User: The target is a DinB-like domain-containing protein from unclassified Chloroflexota, possibly just one domain of it.

Target sequence: MPNPLVQALIAHFDSVFEGPNGDYPAVLEALSGISVTQALWKPLPKQNSIWQIVEHLIASKEWQIDMLKQGQAASPVWTDHSGDEIEWQAALGQLRDAHHRLKLALAQVSEDELLTIPVAEWNRTLLELILSSGPAHEAHHAGQIDYLKGLQAK

Starting minibinder: MDEIRKEMIYLLKVLLKLAENSKDPGFFQFHFKFPVYYLSKDDDPEVKELLEYAKKFMKKNGIDTSFF

Predicted starting complex, target first:
């Protein structure tokens, strides 16, 4: 039986990832219409491209899945990325797949599990950790993506 | 639907309970927006009372309430 808290969390995650939410672009809305050329562009050599942000979001979703399933996970990393339009579309597919698998992982946890403290020194419940690494973190990056897209509009 | 409405009410109550027991209530600021936005259109007096309680809590703790 679906837990009401878990169902509300899934809706919250979807609002940030797919939308609508009323205040800011969802991740997929920010990514809409971005070509591989736009995805690879960096405003400065040491700034992240949109493609790097997408790969970071994939890694973050994998982190969340591992935390929900095992109570531990390897920290997500930033990596450089390059490729053609086919590889860019594959990365976007991987992002959507990771989100789907995250929702499946959320559906498997109980409210009691969400209120545990999986890492003692962090002193945060699992719920607080996934809220921070999920909706809040993804909204932050959706804003970055939208801004980087806007810089390239003209 | 009544099911989604119940979910949003429950989420808001859980977030408030966690924030009330937190040494950093501002951590929850972003997360309040979702259920508050959904419930802001609800005419139920109990929902309105919950939203007023949430607004007072957030104001007391220096959390932005402009999204209400």
């Amino acid at each position: 039986m679906p837990n009401p808290l878990v169902q509300a969390l899934i809706a919250h995650f979807d609002s940030v990832f797919e939308g609508p939410n009323g205040d800011y672009p969802a991740v997929l809305e920010a990514l809409s219409g971005i070509s591989v050329t736009q995805a690879l562009w960096k405003p400065l050599p040491k700034q992240n491209s949109i493609w790097q942000i997408v790969e970071h979001l994939i890694a973050s979703k994998e982190w969340q899945i591992d935390m929900l399933k095992q109570g531990q996970a390897a920290s997500p990393v930033w990596t450089d990325h390059s490729g053609d339009e086919i590889e860019w579309q594959a990365a976007l597919g991987q992002l959507r797949d990771a989100h789907h698998r995250l929702k499946l992982a959320l559906a498997q946890v109980s409210e009691d599990e969400l209120l545990t403290i999986p890492v003692a020194e962090w002193n945060r419940t699992l719920l607080e950790l996934i809220l921070s690494s999920g909706p809040a973190h993804e909204a932050h990056h959706a804003g970055q993506i939208d801004y980087l897209k806007g810089l390239q509009a003209k | 639907m009544d099911e989604i409405r119940k979910e949003m009410i429950y989420l808001l109550k859980v977030l408030l309970k966690l924030a009330e027991n937190s040494k950093d209530p501002g951590f929850f600021q972003f997360h309040f927006k979702f259920p508050v936005y959904y419930l802001s259109k609800d005419d139920d007096p109990e929902v309105k009372e919950l939203l007023e309680y949430a607004k007072k809590f957030m104001k007391k703790n220096g959390i932005d309430t402009s999204f209400f």

Expert: All structures and outcomes discussed here are a model's predictions, plausible but not checked by experiment.

User: The binder's Tyr10 lies against the target's Pro4 and Leu5 and hydrogen-bonds to its Glu111. What does tyrosine 10 to phenylalanine do?

Expert: It is predicted to diminish binding, so the starting design remains the running best. The model cannot place this mutant reliably. Phenylalanine keeps the bulky ring without the hydroxyl that bonds to Glu111, so the ring may no longer compensate for the room it takes.

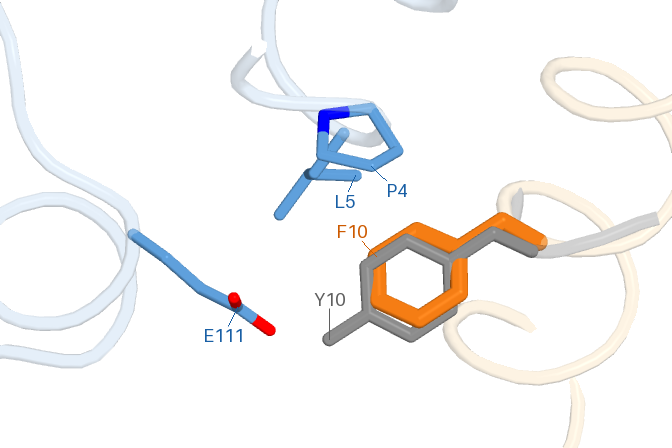
Tyrosine 10 to phenylalanine beside the target's Pro4, Leu5 and Glu111, with the old side chain gray, the new one orange and target residues blue. These views use one predicted model apiece and draw its polar contacts as dashes; some don't hold up in repeat predictions, and the text doesn't count them.

User: In the binder's second helix, Tyr37 only grazes the target's Asn21 and Gly22. What about tyrosine 37 to lysine?

Expert: That is a predicted gain, and the mutant becomes the running best. Lys37 reaches Asp23 in the same target loop and forms a salt bridge. A flexible, positively charged side chain probably suits this acidic spot better than a ring that hardly engages it.

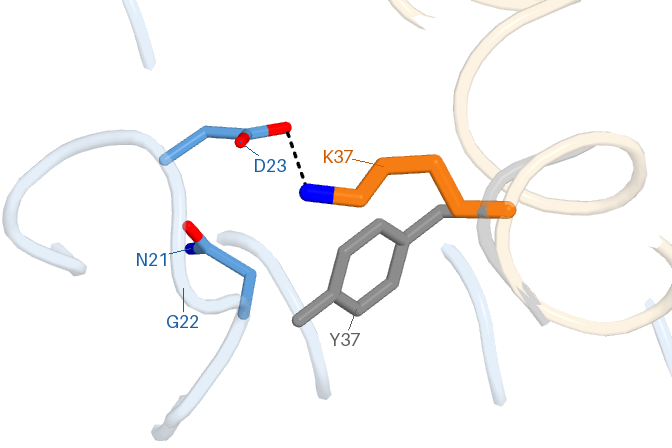
Tyrosine 37 to lysine, with the target's Asn21, Gly22 and Asp23.

User: Met8, in the binder's first helix, rests on the target's Ala8. How does methionine 8 to phenylalanine fare?

Expert: It ranks far worse than the running best, and no dependable binding arrangement emerges. Methionine can bend to fit against the target's helix, whereas a rigid ring probably fits the space poorly.

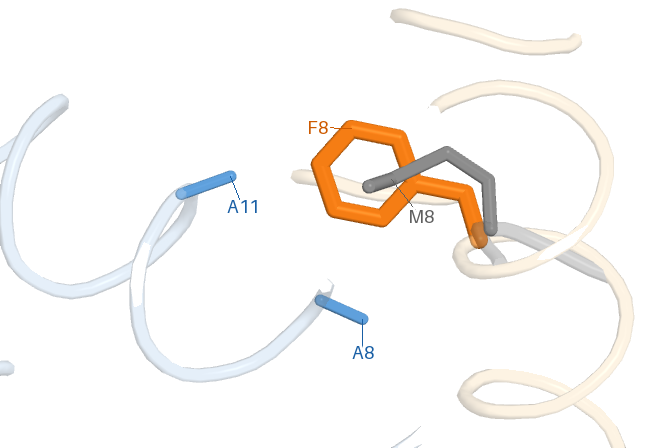
Methionine 8 to phenylalanine near the target's Ala8 and Ala11, with the mutant laid onto the earlier design's pose.

User: The binder's Phe34 covers Ala11, His12 and Ser15 on the target. What happens with phenylalanine 34 to leucine?

Expert: The mutant is predicted to bind more weakly, so Phe34 stays. Leu34 keeps only the contact with His12, and the binder's Met8 also loses touch with the target's Ala8. Leucine is hydrophobic too, but seems too small to span this stretch of helix.

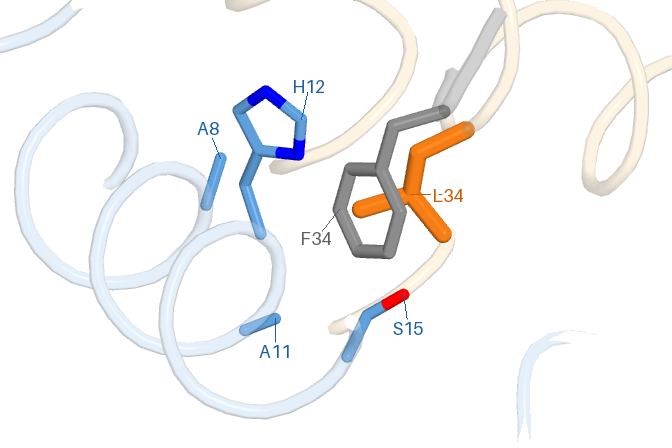
Phenylalanine 34 to leucine, with the target's Ala8, Ala11, His12 and Ser15.

User: The binder's Phe30 sits among the target's His12, Val16, Tyr24, Pro135, Ala136 and Ala139. Suppose the edit is phenylalanine 30 to isoleucine.

Expert: The result is a large predicted loss, with the binder's position left uncertain. Those target residues form a mostly nonpolar pocket. A shorter, branched side chain probably cannot fill it as the flat ring does, and Phe30 is kept.

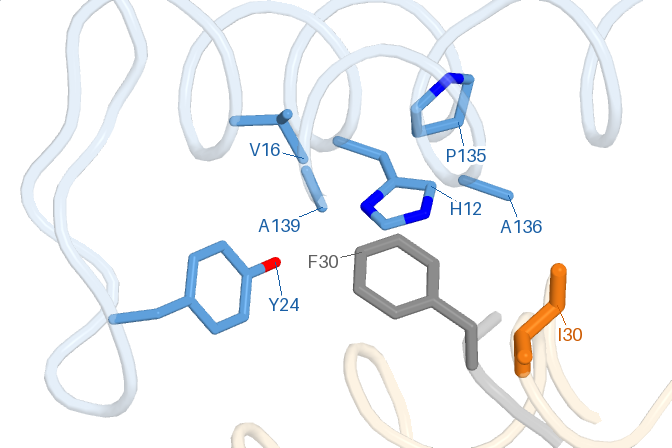
Phenylalanine 30 to isoleucine amid the target's His12, Val16, Tyr24, Pro135, Ala136 and Ala139.

User: Asp24, in a binder loop, has no lasting contact with the target. What comes of aspartate 24 to isoleucine?

Expert: It is computed to be strongly unfavorable and is dropped. The model finds no convincing placement, and the contacts don't explain why. Aspartate often stabilizes a turn or the start of a helix, so the edit may disturb the binder's own shape.

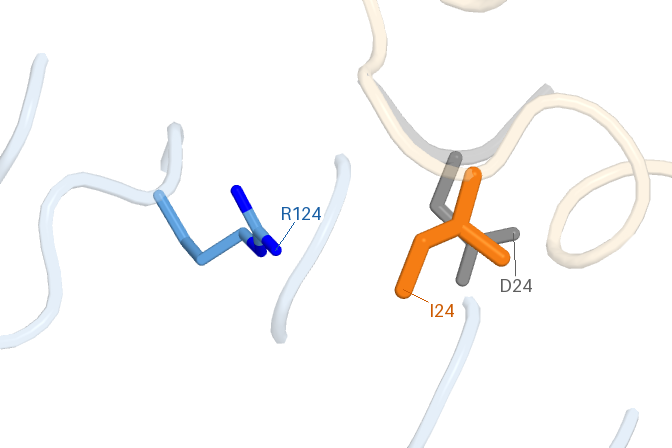
Aspartate 24 to isoleucine, with the target's Arg124.

User: Glu7, in the binder's first helix, lies along the target's Pro4, Gln7 and Ala8. How about glutamate 7 to arginine?

Expert: This mutant ranks worse than the running best. Arg7 retains those contacts and even adds a hydrogen bond to Gln7, so the contacts alone don't account for the result. Reversing the charge may cost more than the bond returns, perhaps because the binder's first helix already carries several positive residues.

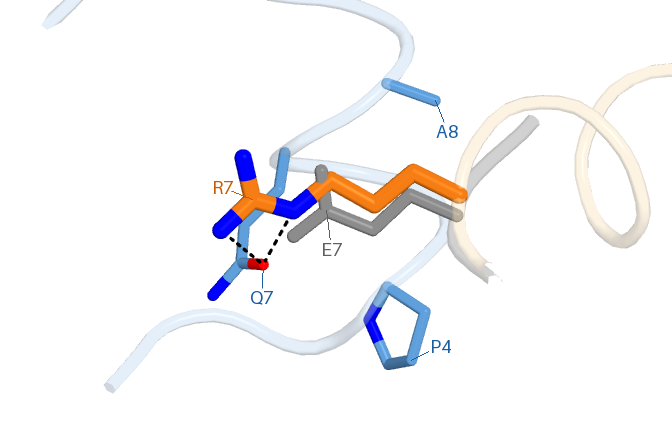
Glutamate 7 to arginine, with the target's Pro4, Gln7 and Ala8.

User: Back at the binder's loop, where Asp24 makes no regular target contact, what does aspartate 24 to tyrosine give?

Expert: A predicted loss, though a smaller one than with isoleucine, and Asp24 stays. Again the complex is too uncertain to read. Both replacements remove a small, charged side chain, which fits the idea that the loop relies on it.

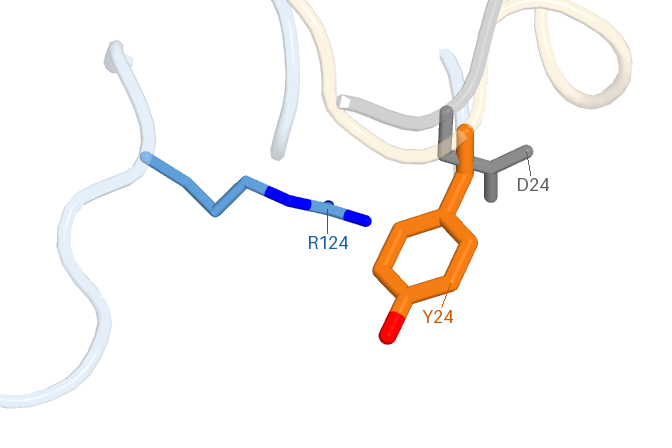
Aspartate 24 to tyrosine, with the target's Arg124.

User: The binder's His31 hydrogen-bonds to the target's His12 and the backbone of Leu131, and also touches Pro135 and Ala136. What about histidine 31 to phenylalanine?

Expert: It is predicted to diminish binding sharply, and the model cannot settle on a bound arrangement. Phenylalanine offers a ring but lacks the nitrogens that make those bonds. It would probably leave polar target groups covered without partners, so His31 remains.

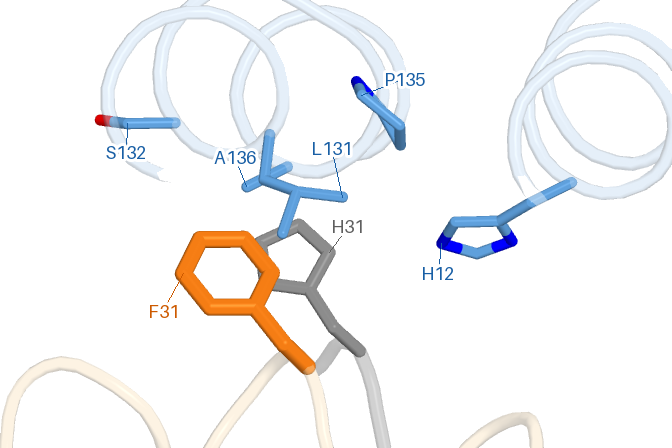
Histidine 31 to phenylalanine, with the target's His12, Leu131, Ser132, Pro135 and Ala136.

User: Returning to the binder's Glu7, against the target's Pro4, Gln7 and Ala8, how does glutamate 7 to histidine rank?

Expert: It ranks far worse, with no trustworthy placement on the target. Like arginine, histidine removes the negative charge, and its stiff ring may also follow the target's surface less easily. The running best keeps its glutamate.

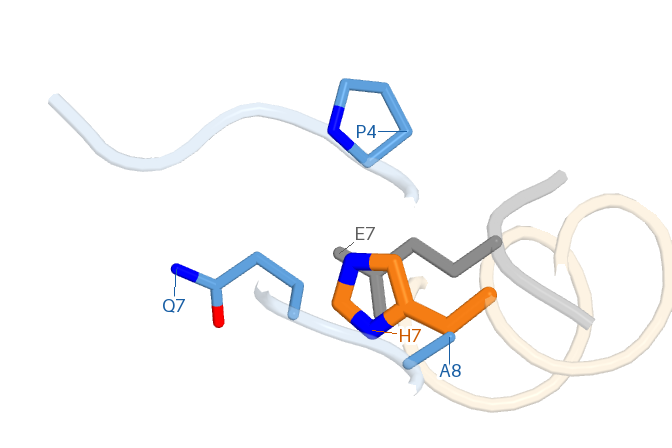
Glutamate 7 to histidine, with the target's Pro4, Gln7 and Ala8.

User: And methionine 8 to tryptophan, where the binder meets the target's Ala8?

Expert: This mutant is predicted to bind much more weakly and is set aside. Its position is unresolved, as with phenylalanine. Together the two suggest that the space beside Ala8 suits a slender chain better than an aromatic ring.

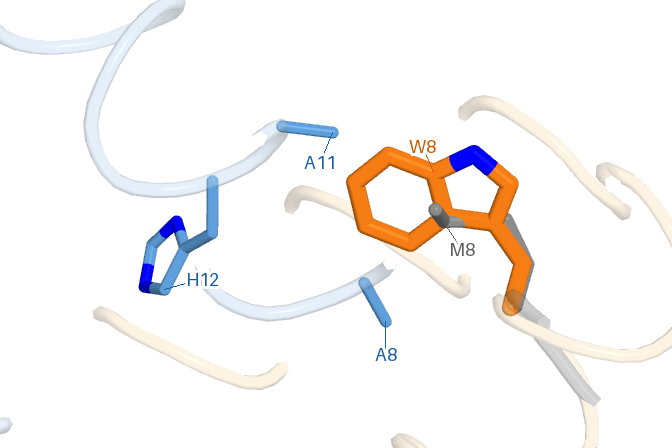
Methionine 8 to tryptophan, with the target's Ala8, Ala11 and His12.

User: Further along that binder helix, Val14 touches the target's Leu5. What is the effect of valine 14 to alanine?

Expert: The edit is computed to be unfavorable, so Val14 stays. Ala14 still reaches Leu5, but the binder's Tyr10 loses its packing against the target's Glu111. The smaller side chain probably covers less of the hydrophobic patch and lets the helix shift.

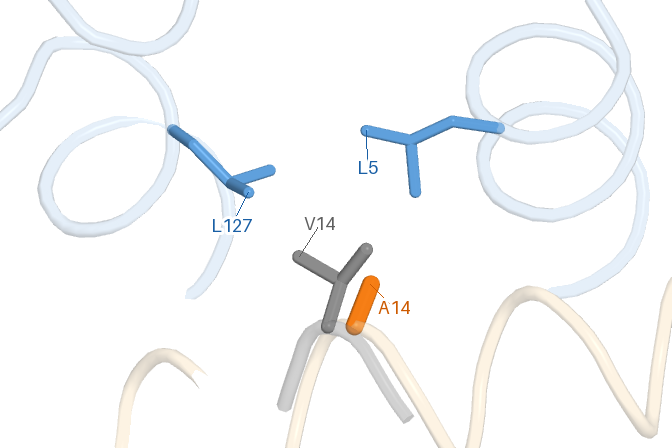
Valine 14 to alanine, with the target's Leu5 and Leu127.

User: At that same contact with the target's Leu5, what about valine 14 to arginine?

Expert: That brings a large predicted loss, and the running best is unchanged. The model gives no clear docking. A long, charged side chain is probably a poor match for the target's leucines here, which seem to prefer a medium-sized nonpolar partner.

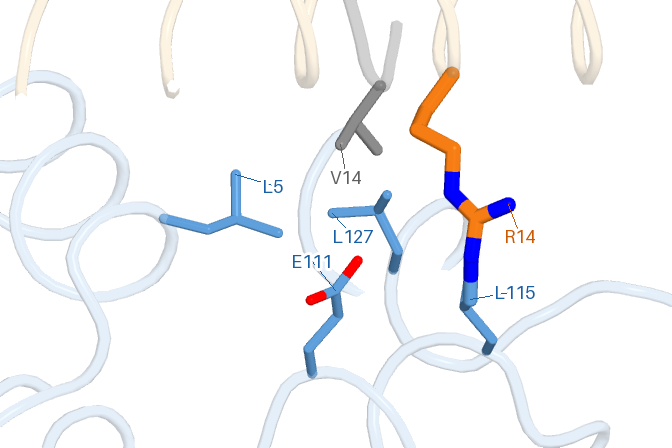
Valine 14 to arginine, with the target's Leu5, Glu111, Leu115 and Leu127.

User: Asn21, at the end of the binder's first helix, makes no consistent contact with the target. How does asparagine 21 to arginine do?

Expert: It is predicted to boost binding, and joins Lys37 in the running best. Arg21 has no consistent target contact in this mutant either, so the cause is unclear. Arginine favors helices more than asparagine does, and its charge might be attracted to acidic target residues from a distance.

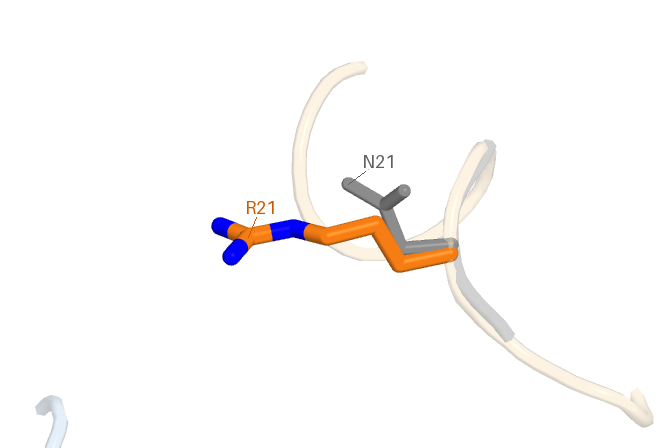
Asparagine 21 to arginine, with no target residue close enough to be drawn.

User: Near the start of the binder, Glu3 has no stable target contact. What follows from glutamate 3 to phenylalanine?

Expert: The mutant ranks far worse and is not kept. Phe3 finds no stable partner either, so the contacts offer no explanation. The edit may expose a greasy ring to water while removing a negative charge that helps stabilize the start of the helix.

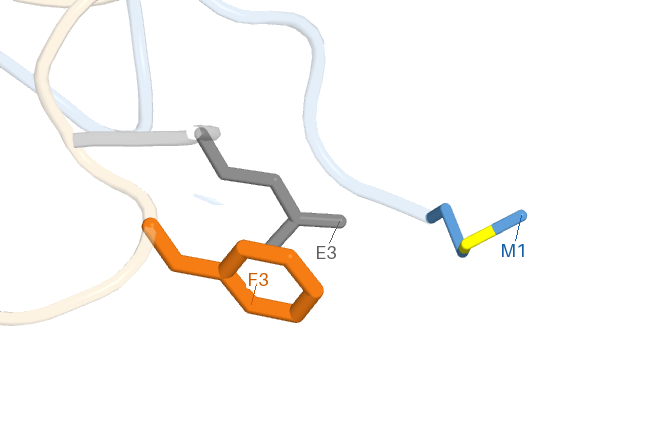
Glutamate 3 to phenylalanine, with the target's Met1.

User: The binder's Lys13 doesn't hold on to any target residue. What about lysine 13 to arginine?

Expert: Predicted binding is essentially unchanged, and the running best keeps Lys13. Arg13 also stays clear of the target. Exchanging one long, positive side chain for another probably matters little away from the interface.

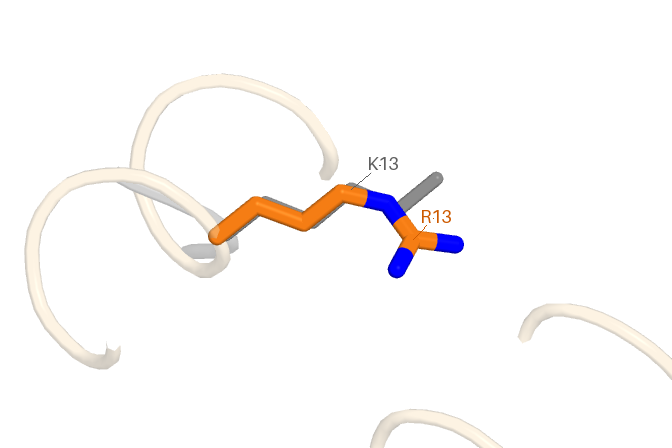
Lysine 13 to arginine, with no target residue close enough to be drawn.

User: The binder's Leu15 just brushes the target's Leu131. What does leucine 15 to glutamate do?

Expert: It is computed to be highly unfavorable, so Leu15 is retained. The binder adopts a different pose, in which Glu15 has no persistent target contact. Leucine may support the binder's hydrophobic core or the edge of the interface, and a charge would be costly to bury in either.

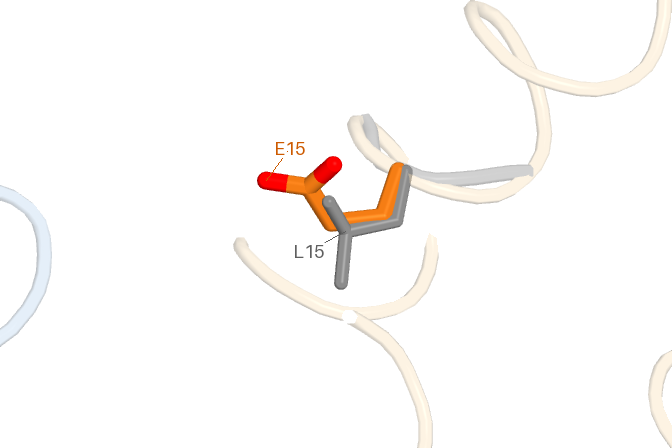
Leucine 15 to glutamate, with the old binder laid onto the new pose and no target residue close enough to be drawn.

User: The binder's Tyr10 still touches the target's Pro4 and Leu5 and hydrogen-bonds to Glu111. How does tyrosine 10 to alanine turn out?

Expert: It gives a large predicted gain and enters the running best. Ala10 keeps Pro4 and Leu5 while giving up Glu111. Elsewhere, the binder's Leu11 now meets the target's Leu5, Val14 meets Leu127, and Leu18 meets Glu128. Removing the ring apparently lets the whole helix settle closer, which outweighs the hydrogen bond. Phenylalanine, by contrast, gives up that bond without freeing the space.

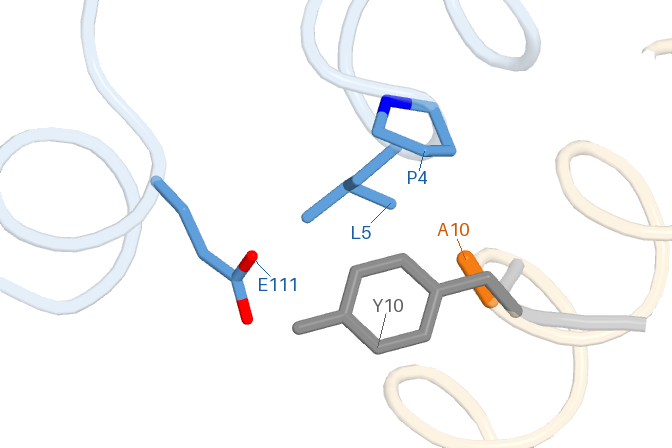
Tyrosine 10 to alanine, with the target's Pro4, Leu5 and Glu111.

User: With Ala10 and Arg21 in place, the binder's Met8 still rests on the target's Ala8. What does methionine 8 to phenylalanine do now?

Expert: It is predicted to bind more weakly than the running best, though the loss is smaller than before. Phe8 makes only glancing contact with Ala8. A new salt bridge between the binder's Lys33 and the target's Asp23 does not make up the difference. The ring still seems a poorer fit than methionine.

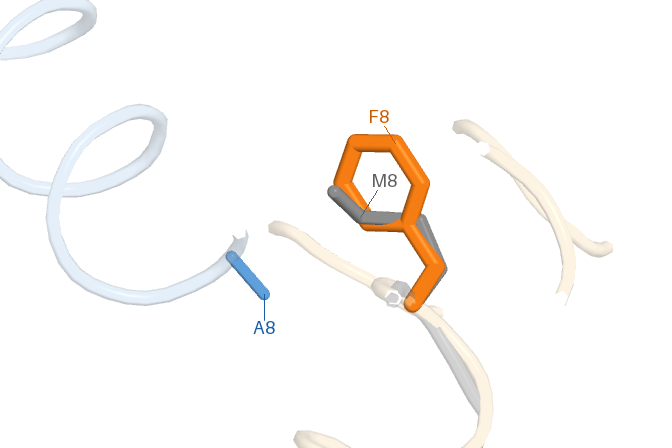
Methionine 8 to phenylalanine, with the target's Ala8.

User: Which design comes out best overall?

Expert: The one combining tyrosine 10 to alanine, asparagine 21 to arginine and tyrosine 37 to lysine. It ranks far better than the start, and its interface is predicted with confidence. In this complex, the binder's Arg21 does form a salt bridge with the target's Glu128.

Final sequence: MDEIRKEMIALLKVLLKLAERSKDPGFFQFHFKFPVKYLSKDDDPEVKELLEYAKKFMKKNGIDTSFF

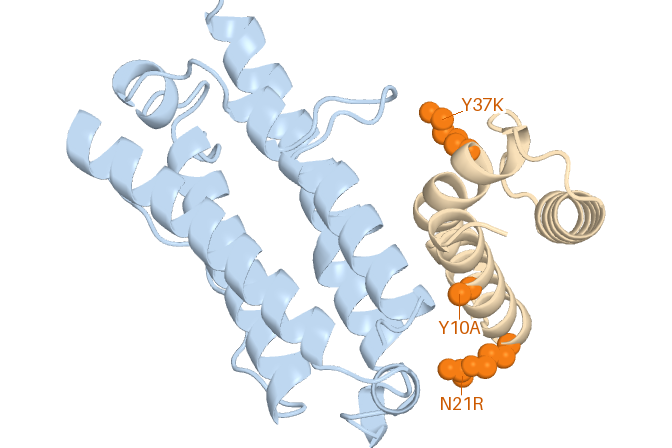
The whole final complex, with the target pale blue, the binder pale orange and the side chains that differ from the start as orange spheres.

User: So what does this target want from a binder?

Expert: The predictions favor two helices lying close against a largely nonpolar surface. On the binder's second helix, they favor an aromatic Phe30 in the pocket around the target's Val16, Tyr24 and Pro135, and a broad Phe34 over Ala11, His12 and Ser15. The binder's His31 supplies hydrogen bonds to the target's His12 and Leu131 backbone.

On the first helix, they favor a small residue at 10, a flexible Met8, an acidic Glu7 and a nonpolar Val14 facing the target's Leu5 and Leu127. The binder's Leu11, Leu18, Phe27 and Phe28 add contacts, though no mutant tests them. At the edges, positive side chains at binder positions 21 and 37 pair with the target's Glu128 and Asp23.

The predictions disfavor aromatic rings at binder positions 8 and 10, smaller side chains at 14, 30 and 34, a nonpolar ring at 31, and charges at 14 or 15. They also favor keeping the binder's Glu3 and Asp24, where hydrophobic replacements rank worse even though neither original residue grips the target.